# Fitting an antibody to a lysine-rich methyltransferase surface

Lysine poses a chemical problem for a binder: its charged tip invites a polar partner, while its hydrocarbon stem suits a nonpolar one. This site, on a TylF-family O-methyltransferase from Nitrososphaerota, mixed lysines with glutamates and hydrophobic residues.

Target: MELIKKIRKEVDFAFYPYEAYMIHSIVRTQIALDGDMAEVGVYQGGSAKLICEAKKEKELYLFDTFTGLPKLSDDDTHFGEKHWYENQFNNTSIESIKKLLSKYKNVHIIKGEFPSSGEKIINKKFCFVHLDVDLYKSTIDSLRFFFPKMIRGGIILIHDYHSDGIQKAFKEFMDENYLQVIELTGSQAIIIKN

Starting antibody Fv: VH: EVQLVESGGGLVQPGGSLRLSCAASGFDLSLYDMHWVRQAPGKGLEWVASIIPWQGNTYYADSVKGRFTISADTSKNTAYLQMNSLRAEDTAVYYCARMETWDGPDDDDFYWGQGTLVTVSS VL: DIQMTQSPSSLSASVGDRVTITCRASQSIADDLAWYQQKPGKAPKLLIYSASTLQSGVPSRFSGSRSGTDFTLTISSLQPEDFATYYCQQYFSYRPTFGQGTKVEIK

Predicted structure:
């Protein structure tokens, strides 16, 4: 909790303290495995900084458009209401993220719409992936990209699991794959690669 | 205005050492990828070394690995190339450059210095 | 390292000719390719980045294109000031390697 309070002084983020703790705690566990780490949806970098505080020497790949949310679909609702719009969260900059993360090693920023921006990591394996993309299309595409690349015991952590777009994405993905989703407190859920 | 000014070139004997400097102005060097590129007389451009200051990572061409060291002093806004165990084939004009790699620029983020000549001769 | 194979190594052309220079990457580099012009005694000058985006202030007779790992610089009507050496460079990796260069000479 003291680490989370310290990070909040440097950057504002929309995670409850328990959600922020969960990110850090899972990363701290996953460093014992082989494989790299990734996050899709960086915004102001709060979750990226939490990952960096626990990842030690792990390679971390950060993906964001830095232009806001991509084009919405009819499935991008929250409790049946439109919640997001195009270019929401477009007030971040790569320079601000670089400054925030400059004391950490092995951090790589990739600008562009995911998964097309994932070409540089197509042959990499992952022990931890955090998805904070808020939209149906971004979520299903990210799941399809990362799940085959997860090592055994690897974890995909999802933010805003209860939004309608993300629920739809998970239902479709679970229809394609044999796996279990574990809901956590707050808005988070995880998938563990068997 | 972004400017890069190389200095420290000169004549040196084989086996000797030389340190090149690249003074940057108009931007915060700690936020941008910096490179050394050389060109031997009558030859093409050859990438030599890179530093990603905000990451702290460095990269070297095989031809110079173990002999050359790229570094940056962000308080002086200056990049360096320490060249040790110099050989005749290291004779070249050395350019420093700012260019974003890995996730390249959306715009004209390519800048070059004027170059500094290093001559390695007996 | 990503190898950039540039061809031809030299060519002779007359003012007004259409000139085409090619560069092939040893792997996919997406659109992360720049073209430079260099005149004797000068630093390289950026012409094109992102494979096809013309740098500000560069004449429109210069253009770039990509087909897979093959990249092309075209000068639609060669001018006297275009006699120079041209280089491609990838910046897809942290190790931004160059092609061997193409010298464009007056016929």
């Amino acid at each position: 909790m003291e680490l989370i309070k310290k990070i909040r002084k440097e950057v504002d983020f929309a995670f409850y303290p328990y959600e922020a703790y969960m990110i850090h705690s899972i990363v701290r566990t996953q460093i014992a495995l082989d494989g790299d780490m990734a996050e899709v949806g960086v915004y102001q970098g709060g979750s990226a900084k939490l990952i960096c505080e626990a990842k030690k020497e792990k390679e971390l790949y950060l993906f964001d458009t830095f232009t806001g949310l991509p084009k919405l679909s009819d499935d991008d609702t929250h409790f049946g209401e439109k919640h997001w719009y195009e270019n929401q969260f477009n007030n971040t900059s790569i320079e601000s993220i670089k400054k925030l993360l400059s004391k950490y090693k092995n951090v790589h920023i990739i600008k562009g719409e995911f998964p097309s921006s994932g070409e540089k990591i197509i042959n990499k394996k992952f022990c931890f992936v955090h998805l904070d993309v808020d939209l149906y299309k971004s979520t299903i595409d990210s799941l399809r990209f990362f799940f085959p690349k997860m090592i055994r015991g690897g974890i995909i952590l999802i933010h805003d699991y209860h939004s309608d777009g993300i629920q739809k994405a998970f239902k479709e993905f679970m229809d394609e794959n044999y796996l279990q989703v574990i809901e956590l407190t707050g808005s988070q859920a995880i998938i563990i690669k068997n | 205005e972004v400017q890069l000014v190389e200095s420290g070139g000169g004549l040196v004997q084989p086996g000797g050492s030389l340190r090149l400097s690249c003074a940057a102005s108009g931007f915060d060097l700690s936020l941008y990828d910096m490179h050394w590129v050389r060109q031997a007389p009558g030859k093409g451009l050859e990438w030599v070394a890179s530093i990603i200051p905000w990451q702290g990572n460095t990269y070297y061409a095989d031809s110079v690995k173990g002999r050359f060291t790229i570094s940056a002093d962000t308080s002086k806004n200056t990049a360096y190339l320490q060249m040790n165990s110099l050989r005749a084939e290291d004779t070249a004009v050395y350019y420093c450059a700012r260019m974003e790699t890995w996730d390249g620029p959306d715009d004209d983020d390519f800048y070059w210095g004027q170059g500094t000549l290093v001559t390695v001769s007996s | 390292d990503i190898q950039m194979t540039q061809s031809p190594s030299s060519l002779s052309a007359s003012v007004g000719d259409r000139v085409t220079i090619t560069c092939r990457a040893s792997q996919s580099i997406a659109d992360d390719l720049a073209w430079y012009q260099q005149k004797p005694g000068k630093a390289p000058k950026l012409l094109i980045y992102s494979a096809s985006t013309l740098q500000s202030g560069v004449p429109s007779r210069f253009s770039g294109s990509r087909s897979g790992t093959d990249f092309t610089l075209t000068i639609s009507s060669l001018q006297p000031e275009d006699f120079a050496t041209y280089y491609c460079q990838q910046y897809f990796s942290y190790r931004p390697t160059f092609g061997q260069g193409t010298k464009v000479e007056i016929k």

The heavy chain (HC) and light chain (LC) were each numbered sequentially. All structures and changes in binding came from prediction, with nothing measured.

## Variant 1

HC p.Leu31Ser + LC p.Ser28Asp ranked far lower than the starting design. HC Leu31, in CDR-H1, had rested against target Glu95 and Lys99, and LC Ser28 had hydrogen-bonded to target Glu119. No reliable pose emerged, but lost nonpolar bulk or repulsion between acids could have been responsible.

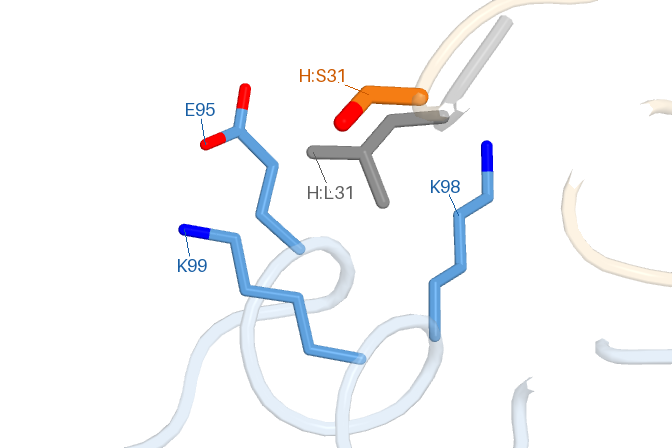
HC p.Leu31Ser overlaid on the earlier pose near target Glu95, Lys98 and Lys99, with the old side chain gray, the new orange and target residues blue. In every panel, a dashed line is a polar contact in that particular model; the text goes by what most predictions agree on, which may be fewer bonds.

## Variant 2

HC p.Leu31Ile + HC p.Glu100Arg + LC p.Phe92Pro ranked about level with the start and was not kept. HC Ile31 retained contact with target Glu95 but not Lys99, and LC Pro92 with target Lys120 but not Glu119. HC Arg100 gave up the salt bridge to target Lys98. Gains elsewhere, including HC Trp54 against target Leu101, may have compensated.

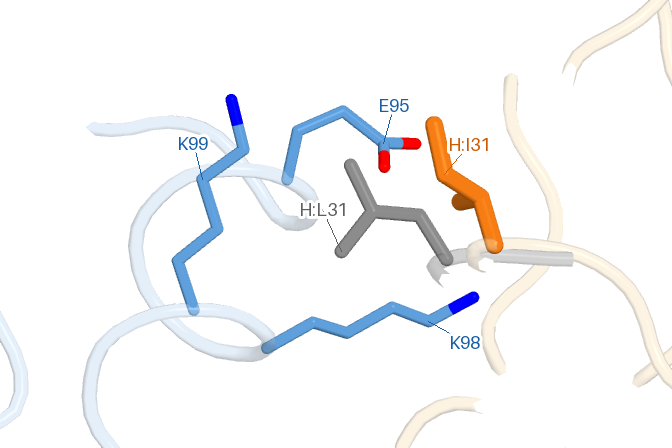
HC p.Leu31Ile beside target Glu95, Lys98 and Lys99.

## Variant 3

The calculation disfavored HC p.Leu31Asp + HC p.Trp102Tyr. HC Trp102, in CDR-H3, had spanned target Tyr61, His108, Ile110 and Lys120. The variant's placement was uncertain, but tyrosine offered less surface, and aspartate risked repelling target Glu95.

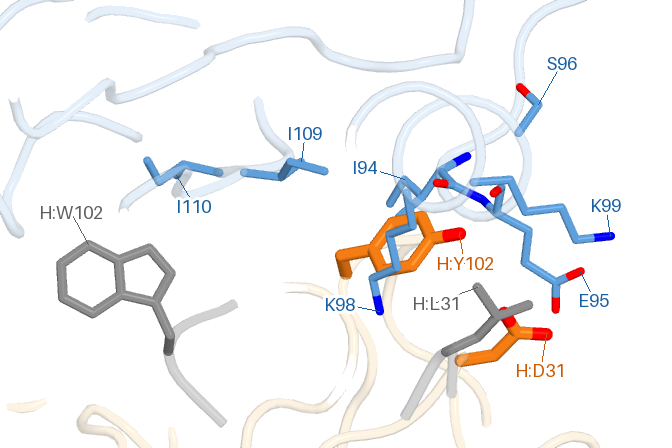
HC p.Trp102Tyr + HC p.Leu31Asp overlaid on the earlier pose, with target residues including Glu95, Lys99 and Ile110.

## Variant 4

HC p.Met34Ile + HC p.Glu100Asp was computed to be unfavorable, with no dependable pose. The shorter acid might have fallen short of target Lys98, yet variant 2 had tolerated losing that bridge. HC Met34 had made no stable target contact, so its replacement may have disturbed the antibody's own core.

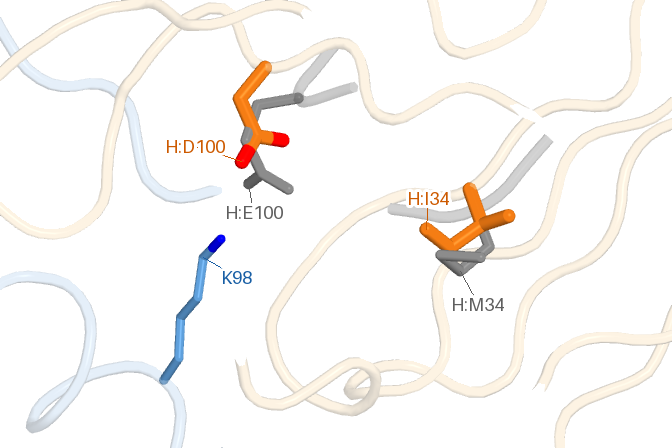
HC p.Glu100Asp + HC p.Met34Ile, shown with target Lys98.

## Variant 5

HC p.Leu31Lys + HC p.Trp102Leu + HC p.Asp103Met ranked far lower. It put a positive charge near target Lys99, removed the broad indole ring, and replaced a residue hydrogen-bonded to the target Lys111 backbone. Without a trustworthy pose or separate tests, these effects could not be untangled.

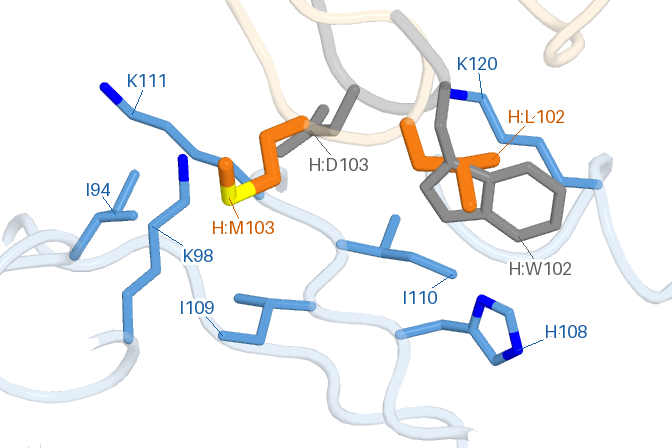
HC p.Trp102Leu + HC p.Asp103Met near target Ile109, Ile110, Lys111 and Lys120.

## Variant 6

HC p.Tyr32Leu + HC p.Trp102His + HC p.Asp103Thr was disfavored, and its binding geometry remained unresolved. Leucine could not reproduce the hydrogen bond from HC Tyr32 to target Glu95. Histidine, smaller and more polar than tryptophan, probably covered target Tyr61 and Ile110 less well.

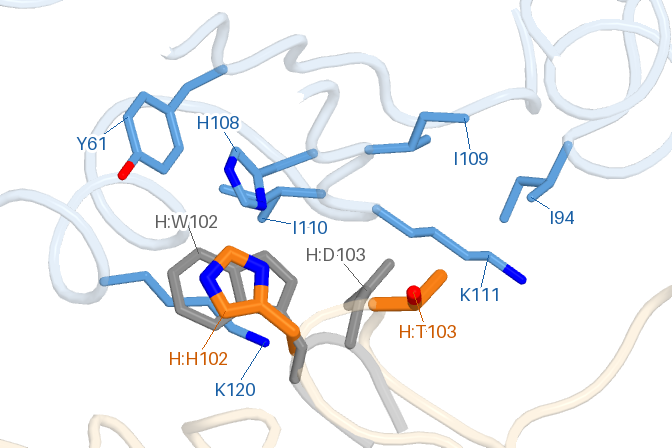
HC p.Trp102His + HC p.Asp103Thr near target Tyr61, Ile110 and Lys111.

## Variant 7

HC p.Gly56Asp + HC p.Thr101Val + HC p.Asp108Glu was computed to be favorable and became the best design so far. None of the replaced residues had steadily touched the target, and only HC Val101 now did, hydrogen-bonding through the backbone with target Lys120. That suggested a subtle change in loop positioning.

Elsewhere, HC Leu31 and Tyr32 settled against target Lys98 and Glu95, respectively, and HC Gln55 bonded to the target Tyr104 backbone. LC Tyr94 lost its hold on target His108.

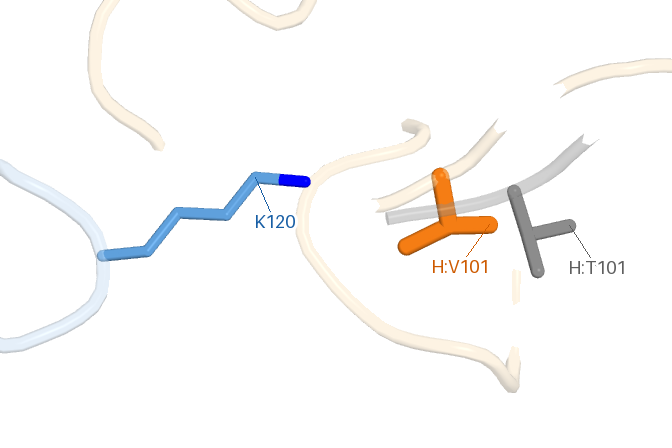
HC p.Thr101Val beside target Lys120.

## Variant 8

HC p.Trp54Tyr + HC p.Glu108Asp was strongly disfavored against variant 7 and yielded no credible pose. HC Trp54, in CDR-H2, had covered target Lys98, Leu101, Val107 and Ile109, a largely hydrophobic patch between helix and strand. Since the second mutation merely restored a starting residue, the smaller ring was the likelier cause.

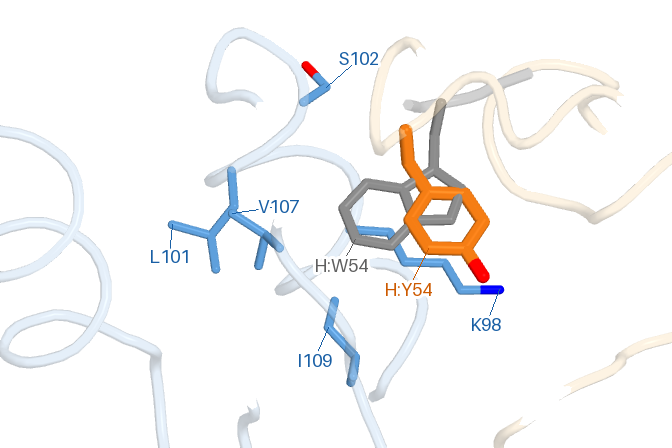
HC p.Trp54Tyr among target Lys98, Leu101, Ser102, Val107 and Ile109.

## Variant 9

HC p.Leu31His + HC p.Tyr32Lys also ranked far lower. The original pair had lain along the target helix bearing Glu95, Lys98 and Lys99. The variant could not be placed reliably, but its polar replacements plausibly suited those side chains' hydrocarbon stems poorly.

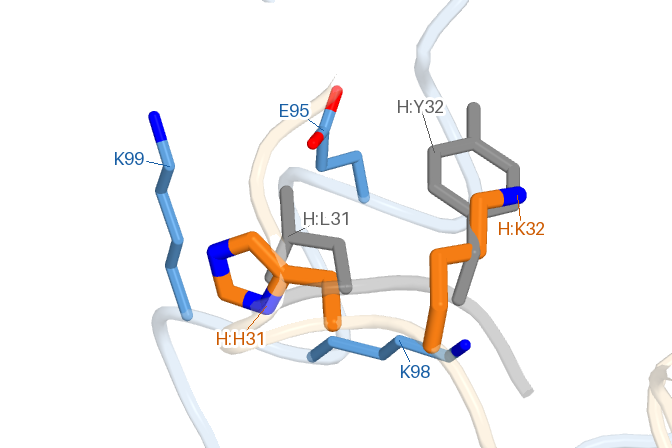
HC p.Leu31His + HC p.Tyr32Lys beside target Glu95, Lys98 and Lys99.

## Variant 10

The calculation strongly disfavored HC p.Trp102Arg + LC p.Ser28Arg + LC p.Tyr91Phe, leaving the pose in doubt. LC Ser28 and Tyr91 had only grazed the target, whereas HC Trp102 had lain against target Tyr61, Ile110 and Lys120. Exchanging that ring for a positive charge beside a lysine was the leading suspect.

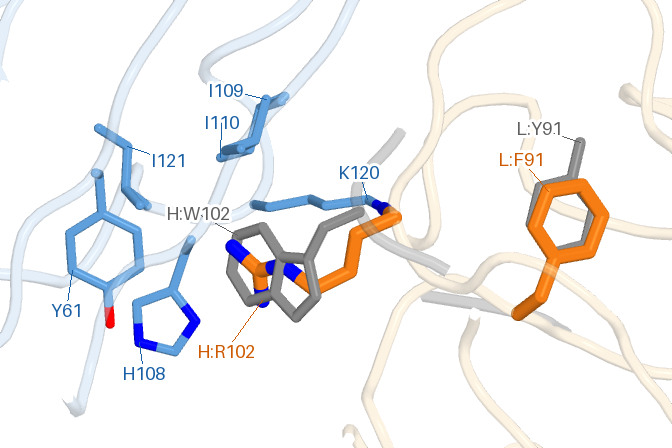
HC p.Trp102Arg + LC p.Tyr91Phe near target Tyr61, Ile110 and Lys120.

## Variant 11

HC p.Asn57Lys + HC p.Gly104Ala ranked higher than variant 7 and was carried forward. HC Ala104 nestled against target Lys111, which glycine had only brushed, while HC Lys57 came just within reach of target Asn106. The added methyl group may have filled a gap or steadied CDR-H3, though neither mutation was tested alone.

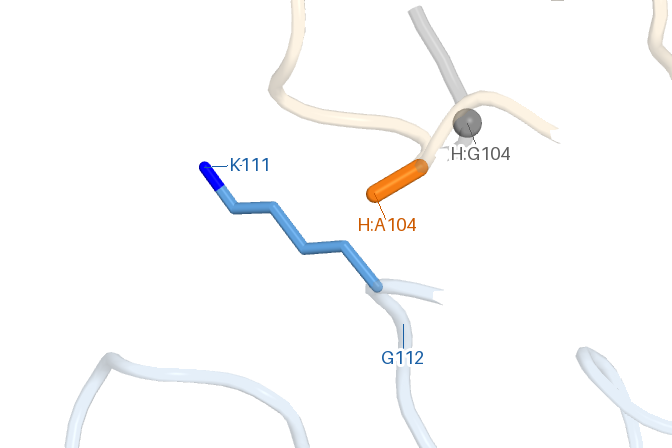
HC p.Gly104Ala beside target Lys111 and Gly112.

## Variant 12

HC p.Asp28Glu + HC p.Asp103Ile + LC p.Tyr91Leu was favored over variant 11 and became the best design so far. All three positions had previously made only glancing contact. The longer HC Glu28 formed a salt bridge with target Lys99, and LC Leu91 made a backbone hydrogen bond with target Lys120. HC Ile103 fitted against target Ile94, Ile109 and Lys111, whose nonpolar surfaces probably suited it better than an acid.

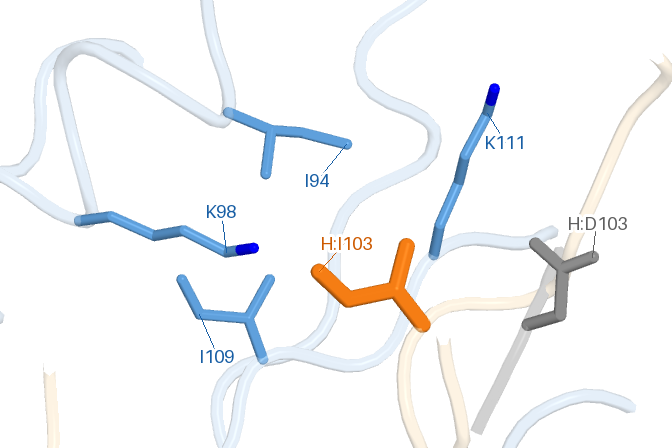
HC p.Asp103Ile among target Ile94, Lys98, Ile109 and Lys111.

## Variant 13

HC p.Ile103Asp + LC p.Gln55His + LC p.Leu91Tyr ranked lower than variant 12. HC Asp103 hydrogen-bonded to the target Lys111 backbone but abandoned both isoleucines, and LC Tyr91 lost the bond to target Lys120. LC position 55 stayed clear of the interface. This supported the value of the two reverted mutations without separating them.

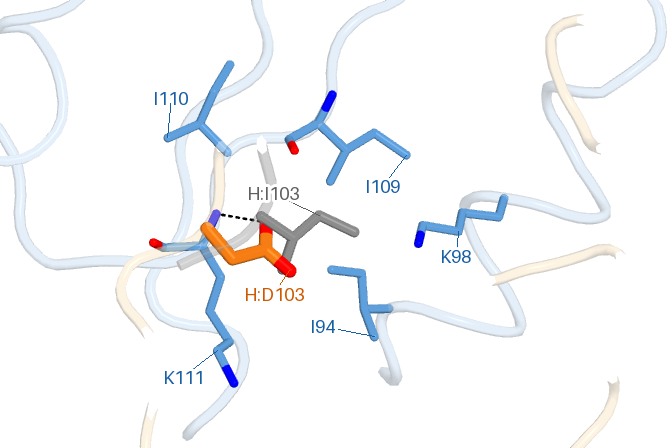
HC p.Ile103Asp near target Ile94, Ile109 and Lys111.

## Variant 14

HC p.Tyr32Met + LC p.Asp32Gln + LC p.Tyr94Arg left the ranking essentially unchanged from variant 12 and was not adopted. HC Met32 only skimmed target Glu95, and LC Gln32 traded a salt bridge with target Lys120 for a hydrogen bond. New hydrogen bonds, from LC Arg94 to target His108 and between HC Trp102 and target Lys120, may have offset the losses.

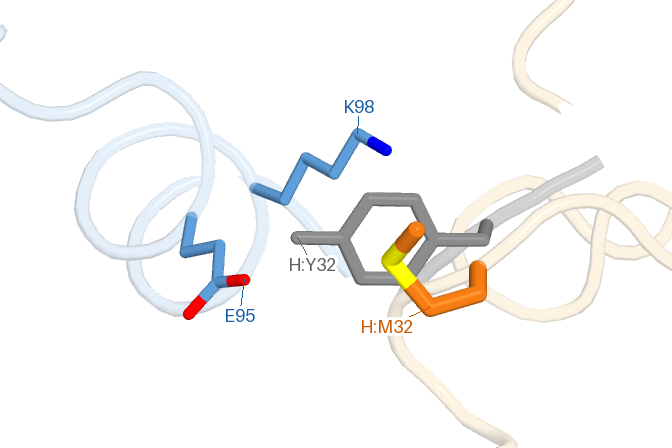
HC p.Tyr32Met beside target Glu95 and Lys98.

## The resulting design

Variant 12, which included the mutations of variants 7 and 11, was the best overall. It ranked far higher than the start, with moderate confidence in its predicted interface.

Final sequence: VH: EVQLVESGGGLVQPGGSLRLSCAASGFELSLYDMHWVRQAPGKGLEWVASIIPWQDKTYYADSVKGRFTISADTSKNTAYLQMNSLRAEDTAVYYCARMEVWIAPDDEDFYWGQGTLVTVSS VL: DIQMTQSPSSLSASVGDRVTITCRASQSIADDLAWYQQKPGKAPKLLIYSASTLQSGVPSRFSGSRSGTDFTLTISSLQPEDFATYYCQQLFSYRPTFGQGTKVEIK

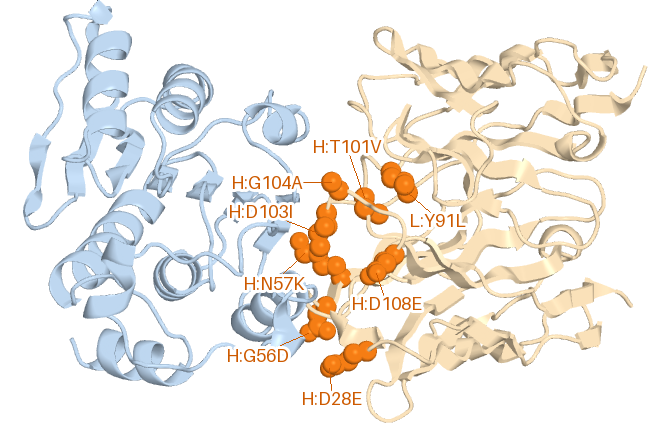
The final complex, with the target pale blue, the binder pale orange and side chains differing from the start as orange spheres.

## What this target wants

The predictions favored a hydrophobic core: HC Trp54 over target Leu101, Val107 and Ile109, HC Trp102 over target Tyr61 and Ile110, and HC Ile103 against target Ile94 and Ile109. HC position 31 suited leucine or isoleucine, and HC Ala104 accompanied a predicted gain.

Around that core, the favored design paired HC Glu28, Glu100 and Asp106 with target Lys99, Lys98 and Lys111, respectively, and LC Asp32 with target Lys120. The bridges from HC Glu100 and LC Asp32 appeared replaceable. Backbone hydrogen bonds from HC Val101 and LC Leu91 also engaged target Lys120.

Although mutations were always tested in combination, the predictions argued against replacing either tryptophan, putting polar or charged residues at HC position 31, or returning to aspartate at HC position 103.